# Swapping side chains on a minibinder for a bacterial COQ10 START domain protein

The surface this binder covers is a patchwork of helices, strands and loops, rich in aromatic and aliphatic side chains, with polar ones scattered among them. It belongs to a bacterial coenzyme Q-binding protein, a COQ10 START domain-containing protein.

The target: MSIQGEQEFSTEIAAPVDVCFQVITTFEQYPEWFSAIAAVTVLERYPNGLGKIVEFGMDMMFKRIRYVLEYRYQPPTHLEWRSVDGDIESIAGRYDFQPLSKIKTRATCRQAVSVGFWVPGAVKKLLEQTALKQSVLEFKAAAEAAYAAKASRKSKSA

The starting binder: KYSKSFPKFLRSKILKKLSKELDKVEEKIIKELKEQGVSEEKIEKTKKKLKRQRRVIIIIFFLSMIA

Predicted structure:
Amino acid sequence: MSIQGEQEFSTEIAAPVDVCFQVITTFEQYPEWFSAIAAVTVLERYPNGLGKIVEFGMDMMFKRIRYVLEYRYQPPTHLEWRSVDGDIESIAGRYDFQPLSKIKTRATCRQAVSVGFWVPGAVKKLLEQTALKQSVLEFKAAAEAAYAAKASRKSKSA
Amino acid sequence: KYSKSFPKFLRSKILKKLSKELDKVEEKIIKELKEQGVSEEKIEKTKKKLKRQRRVIIIIFFLSMIA
């Protein structure tokens, strides 16, 4: 049971769909751009190299919250995750990427998180308005930075 | 551009903003209780409950950022 219910946020990302997919599936780099994540270990991979079972660590005060997600994919437009172990009751979510052009993607994230605690309604509203949006905007920034760096390394004057 | 220090700076900024917003919401909750005539004893109990829950709420916020 989600304490927030399912939340959704969409944004346009100035990067090709393949770059978006590459960034979101390169789990080992999450600590470099994703403020929620302190540590990542890919415990198991599919034969194609994509992470199947991924362990995350989030530092909260003087403790590290640990959770493990199982991923499924439809490259390059879809990934989904669900919790299979850790310190939380349940997590389930997905990203869908819609190519808008060769250099622009619409990313939509949907997620439900349950920790088994009641929260005041006003707090729930704050969480609904801000947390998922913050996550997606951090991803957008990372994807756009990765694309800009890639374009700079390969650019030739036309 | 990002570096190893950028996520830590961003996280600190998010926590400060979230803490300020939670303070505002908690103040509103307490004000409404006072307007309803709730005893000062129950108001203090509610304040303590909100402080205990703050750690969990921050955890939920960052868990809600998961991708």

The binder has 67 residues, forming two helices with a short loop at each end, and at first it cannot be placed on the target with confidence. Every structure and ranking here is a computer prediction, not a lab measurement. Each mutant is built from the running best and compared with it, and swap positions always refer to the binder.

## F to L at position 62, A to V at position 67

This mutant ranks worse than the start. It trades an aromatic ring in the second helix for a smaller side chain and enlarges the last residue. Neither design has a reliable placement, so contacts cannot explain the drop.

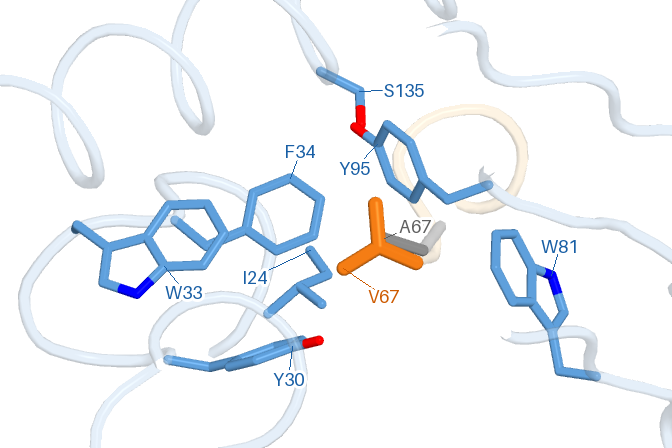
A to V at position 67 near target Y30, F34 and W81, with the old side chain gray, the new one orange and target residues blue. Throughout, dashed lines are the polar contacts of just the one model drawn; only those that persist from model to model count as bonds in the text.

## P to Y at position 7, F to L at position 61, I to M at position 66

Together these rank lower. The swaps fall in the first helix, second helix and tail respectively, and the binder's placement is still too uncertain to blame any one.

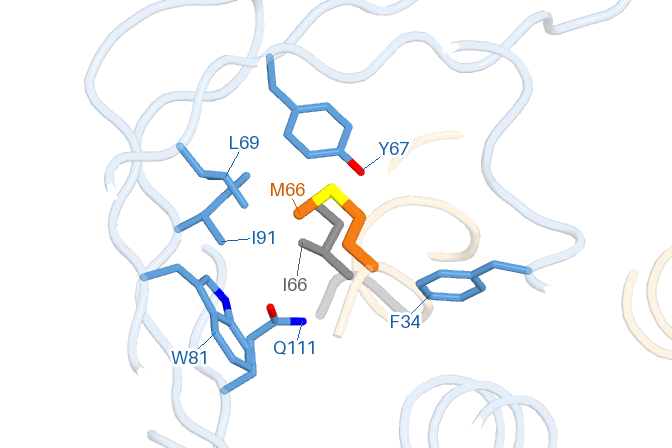
I to M at position 66, with target Y67, L69 and W81.

## L to R at position 63

Arginine ranks worse. Putting a charge on this hydrophobic stretch of the second helix may be costly, but there is no dependable pose to check that against.

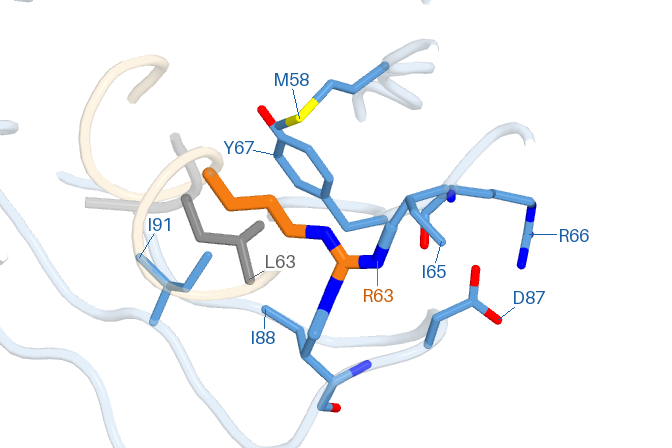
L to R at position 63, with target I65, Y67 and I88.

## L to M at position 10

The ranking holds level, and leucine stays. This first-helix swap exchanges hydrophobic side chains of similar size and leaves the pose unresolved.

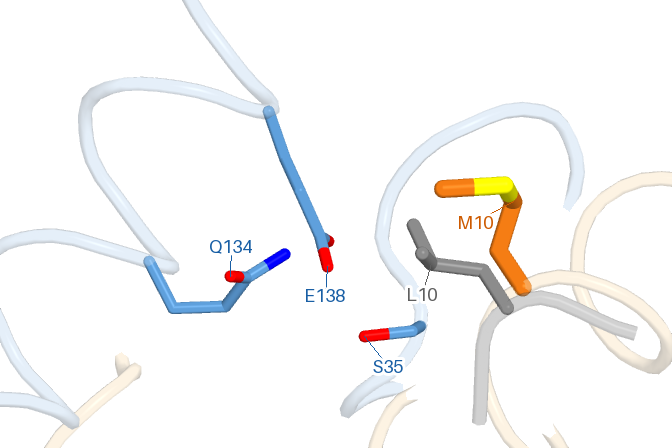
L to M at position 10, with target S35, Q134 and E138.

## F to L at position 61, A to F at position 67

The pair ranks lower, so the start remains the running best. A ring leaves the second helix and another appears at the tail's tip, with no trustworthy contacts to interpret.

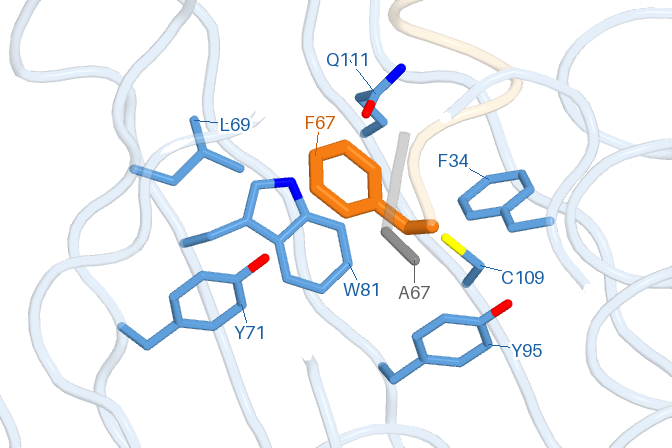
A to F at position 67, with target F34, W81 and Y95.

## I to V at position 14

This mutant ranks better and becomes the running best. The binder now has a credible pose, with V14 in its first helix resting against target Q134. Valine is one carbon smaller and may fit more easily, though there is no reliable earlier pose for comparison.

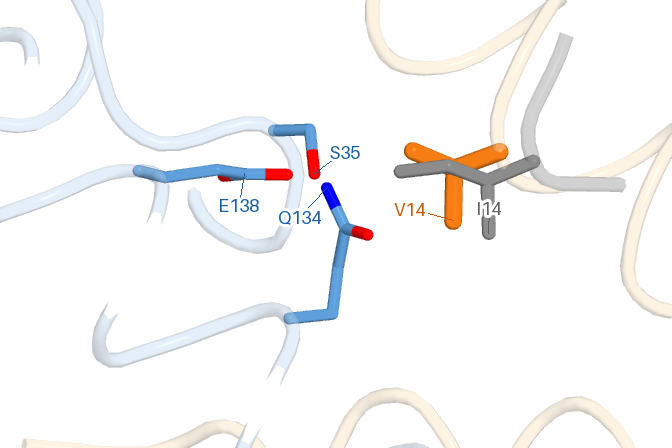
I to V at position 14, with target S35, Q134 and E138.

## I to H at position 66, A to P at position 67

Both tail swaps are kept, as the mutant ranks higher. Binder I66 lay against target Y67 and I91. Histidine reaches target F56, Y67, L69 and W81, hydrogen bonds to Y67 and Y71, and retains the backbone bond to Q111. A polar group plausibly suits a site lined with tyrosine hydroxyls.

Binder A67 touched target F34 and W81, whereas proline meets Y30 and F34 and gives up a backbone bond to Y71. Binder R55 and I59 also shift onto target F62, so the credit cannot be divided.

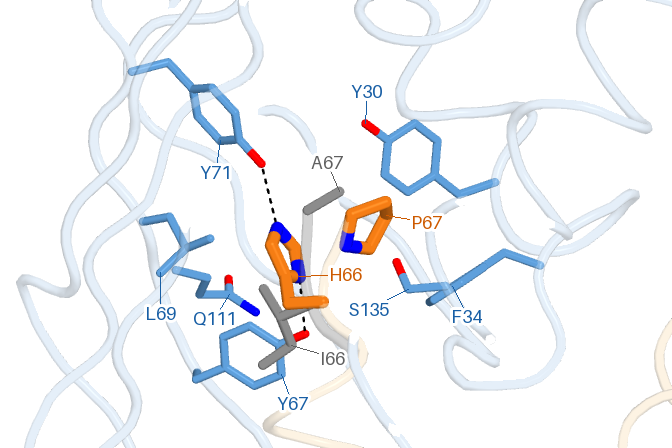
I to H at position 66 and A to P at position 67, with target Y30, F34, Y67 and Y71.

## L to I at position 18, M to Q at position 65, P to S at position 67

This combination ranks far worse, and the pose becomes uncertain again. Binder L18, in the first helix, only grazed target L126 and L127. M65, ending the second helix, nestled among target F34, A131, Q134 and S135, while P67 lay against aromatic rings. Making those last two polar is a likely cause, though neither is tested alone.

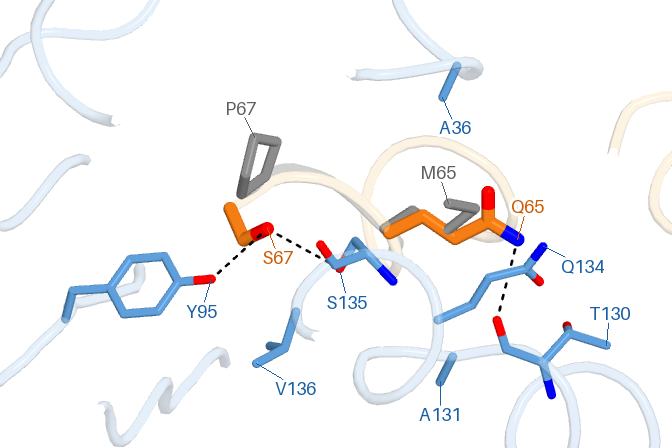
M to Q at position 65 and P to S at position 67, with target Y95, A131 and S135.

## K to R at position 49

The mutant ranks lower. Both positively charged side chains just brush target W118 from the second helix, so the contacts offer no explanation.

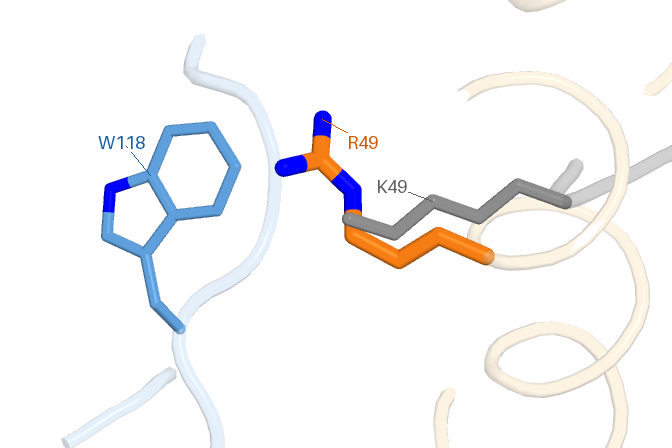
K to R at position 49, with target W118.

## K to R at position 49, S to K at position 64

This pair ranks higher and carries forward. Binder R49 still only skims target W118 and ranked worse alone, which points to position 64, late in the second helix. Serine there offered just a backbone hydrogen bond to target Q111. Lysine keeps it and adds contact with target V113 and L127, probably using its long carbon chain as a hydrophobic surface.

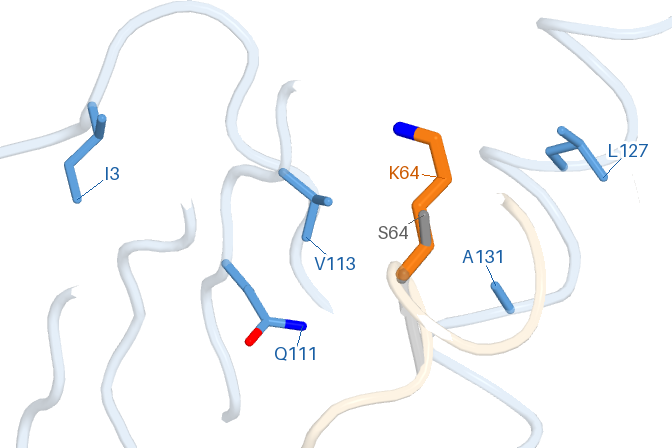
S to K at position 64, with target Q111, V113 and L127.

## F to R at position 9, F to H at position 61, H to Q at position 66

These three rank worse. Position 9, in the first helix, makes no lasting contact either way. Binder H61 meets target L127, T130 and A131 as phenylalanine did, but brings a more polar ring to a largely nonpolar patch.

In the tail, Q66 keeps the hydrogen bond to target Y67 and picks up I91, but loses F56, W81 and the bond to Y71. Binder R11 and I60 also let go of target D59 and F117, respectively. Any of these could contribute.

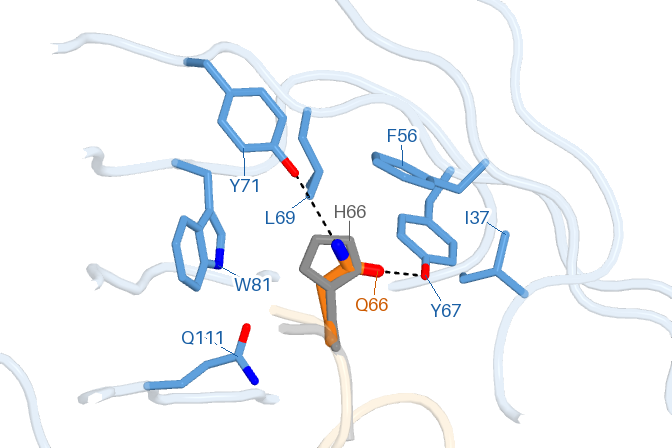
H to Q at position 66, with target F56, Y67, Y71 and W81.

## V to N at position 56, I to F at position 57, H to Q at position 66

The mutant ranks better and takes over as the running best. In the second helix, N56 leans on target F117 as valine did. Binder I57 touched target V119, V123 and L127, while the broader phenylalanine spans W118, V119, P120 and V123, a hydrophobic surface that should suit a ring. Binder L50 and Q53 also settle against target W118, although Q53 loses a hydrogen bond to its backbone.

This time Q66 preserves histidine's hydrogen bonds to target Y67 and Y71. Glutamine appears in both a lower-ranked and a higher-ranked mutant, so its own effect is unclear.

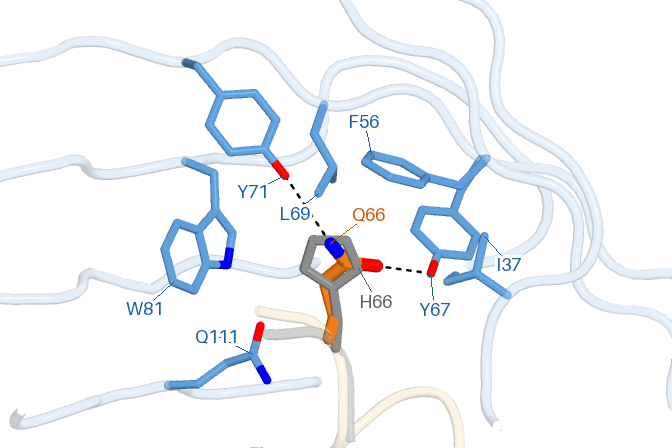
H to Q at position 66, with target Y67, L69, Y71 and Q111.

## P to S at position 7, I to L at position 59

A higher ranking brings both swaps into the running best. Proline in the first helix simply touched target P31. Serine hydrogen bonds to the backbone of target P31 and F34 and contacts E32, and binder Y2 now reaches target W33, A141 and A142.

In the second helix, position 59 keeps target I65 but trades F62 for M60 and F117. The new hydrogen bonds or this repacking could be responsible.

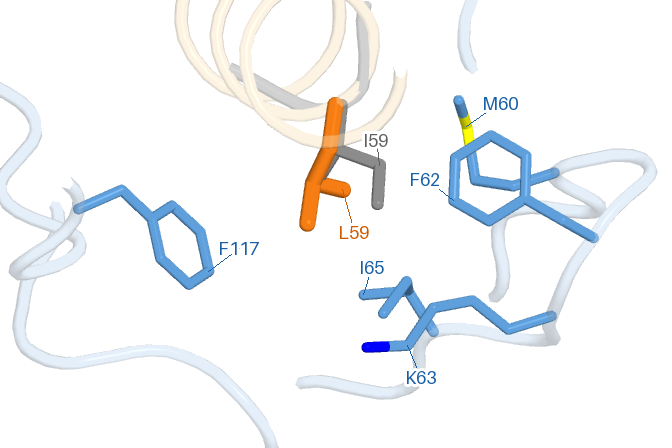
I to L at position 59, with target M60, F62, I65 and F117.

## Y to F at position 2, R to N at position 49, M to R at position 65

The result ranks far lower, with no dependable pose. In the opening loop, phenylalanine lacks the hydroxyl that probably bonded binder Y2 to the backbone of target A141. Position 49 had rested on target W118. Arginine at 65 brings bulk and charge to methionine's niche by target F34, A36 and A131, making it a strong suspect, though not an isolated one.

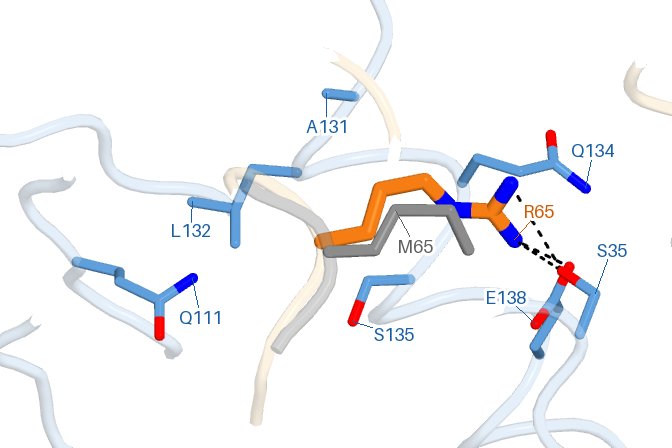
M to R at position 65, with target A131, Q134 and S135.

## L to E at position 50, Q to R at position 66

This mutant ranks far worse and can no longer be placed reliably. Binder L50, in the second helix, lay against target W118, and Q66 bonded to target Y67 and Y71 in largely hydrophobic surroundings. Both swaps introduce charge, and either might disrupt the fit.

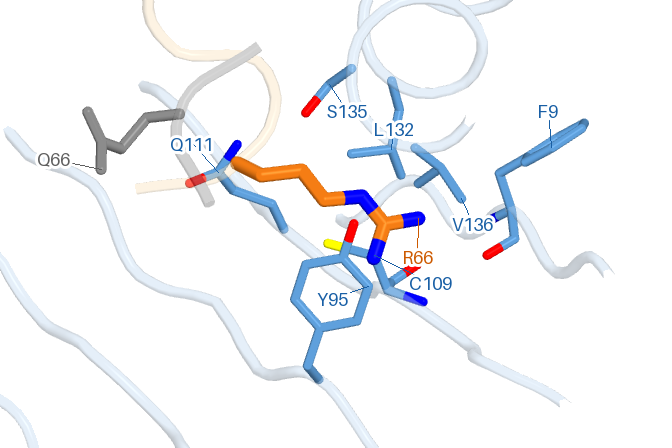
Q to R at position 66, with the mutant laid onto the earlier design's pose near target Y95, Q111 and S135.

## S to I at position 3, I to Y at position 58

The ranking is lower. Binder S3, in the opening loop, shared a backbone-to-backbone hydrogen bond with target E32. With isoleucine that bond disappears, as do the contacts of neighboring Y2. In the second helix, tyrosine only grazes target M60, where isoleucine sat firmly. Both sites appear to loosen.

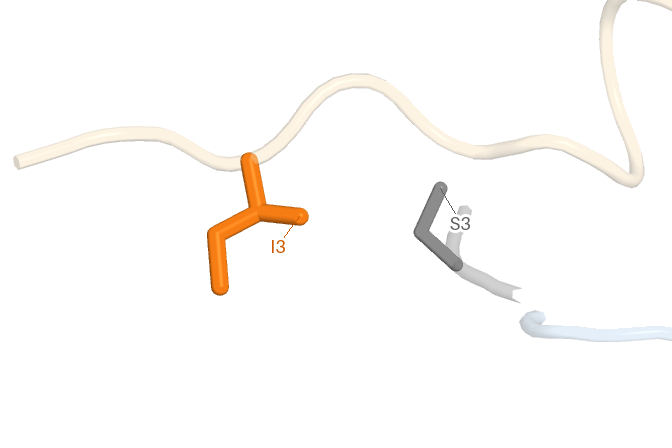
S to I at position 3, with the old binder laid onto the new pose and no target residue near enough to draw.

## Q to S at position 53, R to K at position 55, I to L at position 60

These second-helix swaps rank better and are kept. Binder S53 maintains contact with target W118, while position 55 leaves target F62 and just brushes M60. Binder L60 adds target V113 and V119 to isoleucine's partners V115, F117 and L127, and binder L63 gains V113 too. Fuller hydrophobic packing is a plausible explanation, but no swap is isolated.

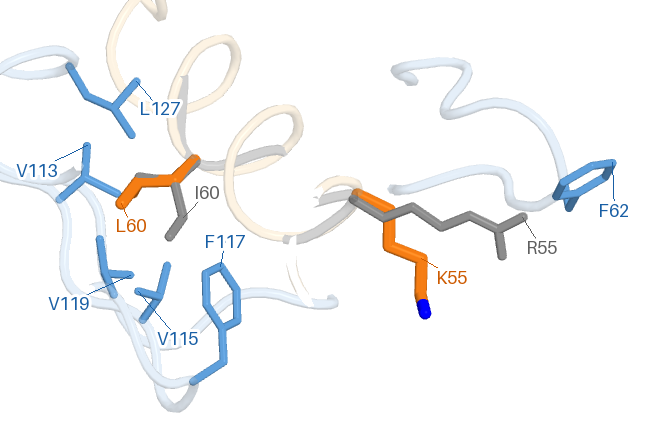
I to L at position 60 and R to K at position 55, with target F62, V113, F117 and V119.

## L to I at position 22, L to Q at position 59

The mutant ranks about level, and neither swap is kept. In the first helix, L22 touched target V123 and L126, whereas isoleucine only skims L126. Binder Q59 retains leucine's contacts with target M60 and I65, suggesting that this site tolerates a polar group. Binder Q66 loses target I91.

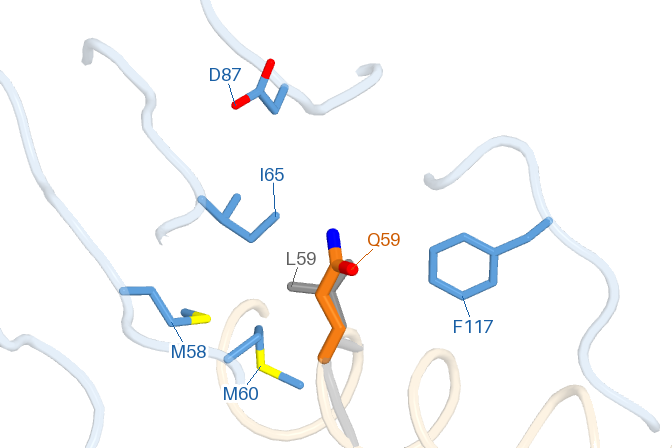
L to Q at position 59, with target M58, M60 and I65.

## The overall best

The best design is the mutant that introduced S53, K55 and L60. It also carries S7, V14, R49, N56, F57, L59, K64, Q66 and P67. It ranks far better than the start, and its predicted interface is confident.

Its sequence: KYSKSFSKFLRSKVLKKLSKELDKVEEKIIKELKEQGVSEEKIEKTKKRLKRSRKNFILLFFLKMQP

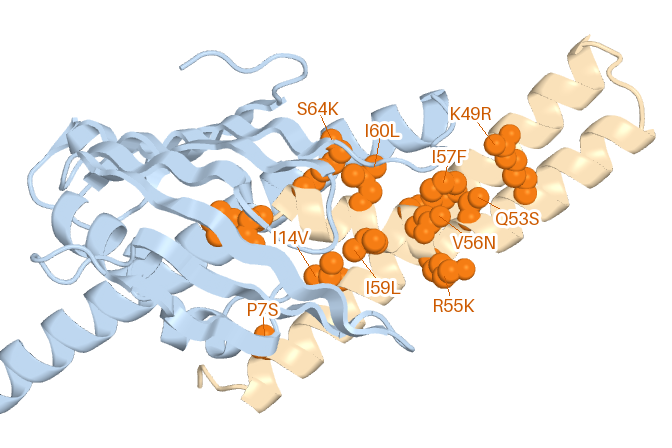
The final complex, with the target pale blue, the binder pale orange and side chains that differ from the start as orange spheres.

## What this target wants

The predictions favor a hydrophobic second helix. Binder L50 and F57 cover target W118 and its neighbors, L60 and F61 meet target L127, and F62 and L63 extend the packing. Position 64 favors lysine's long chain over serine, while M65 fills the niche by target F34.

In the tail, the predictions favor a neutral hydrogen-bonding residue at 66, glutamine or histidine, to meet target Y67 and Y71, followed by proline against target Y30 and F34. At the other end, binder Y2, S3, S7 and R11 bond to the target's backbone, and V14 suits the spot beside target Q134.

They disfavor arginine at 63 and, less certainly because those swaps came in groups, polar replacements for M65 or P67, charge at 50 or 66, loss of F61, and bulkier residues at 3 or 58. Positions 10, 22 and 59 look more forgiving.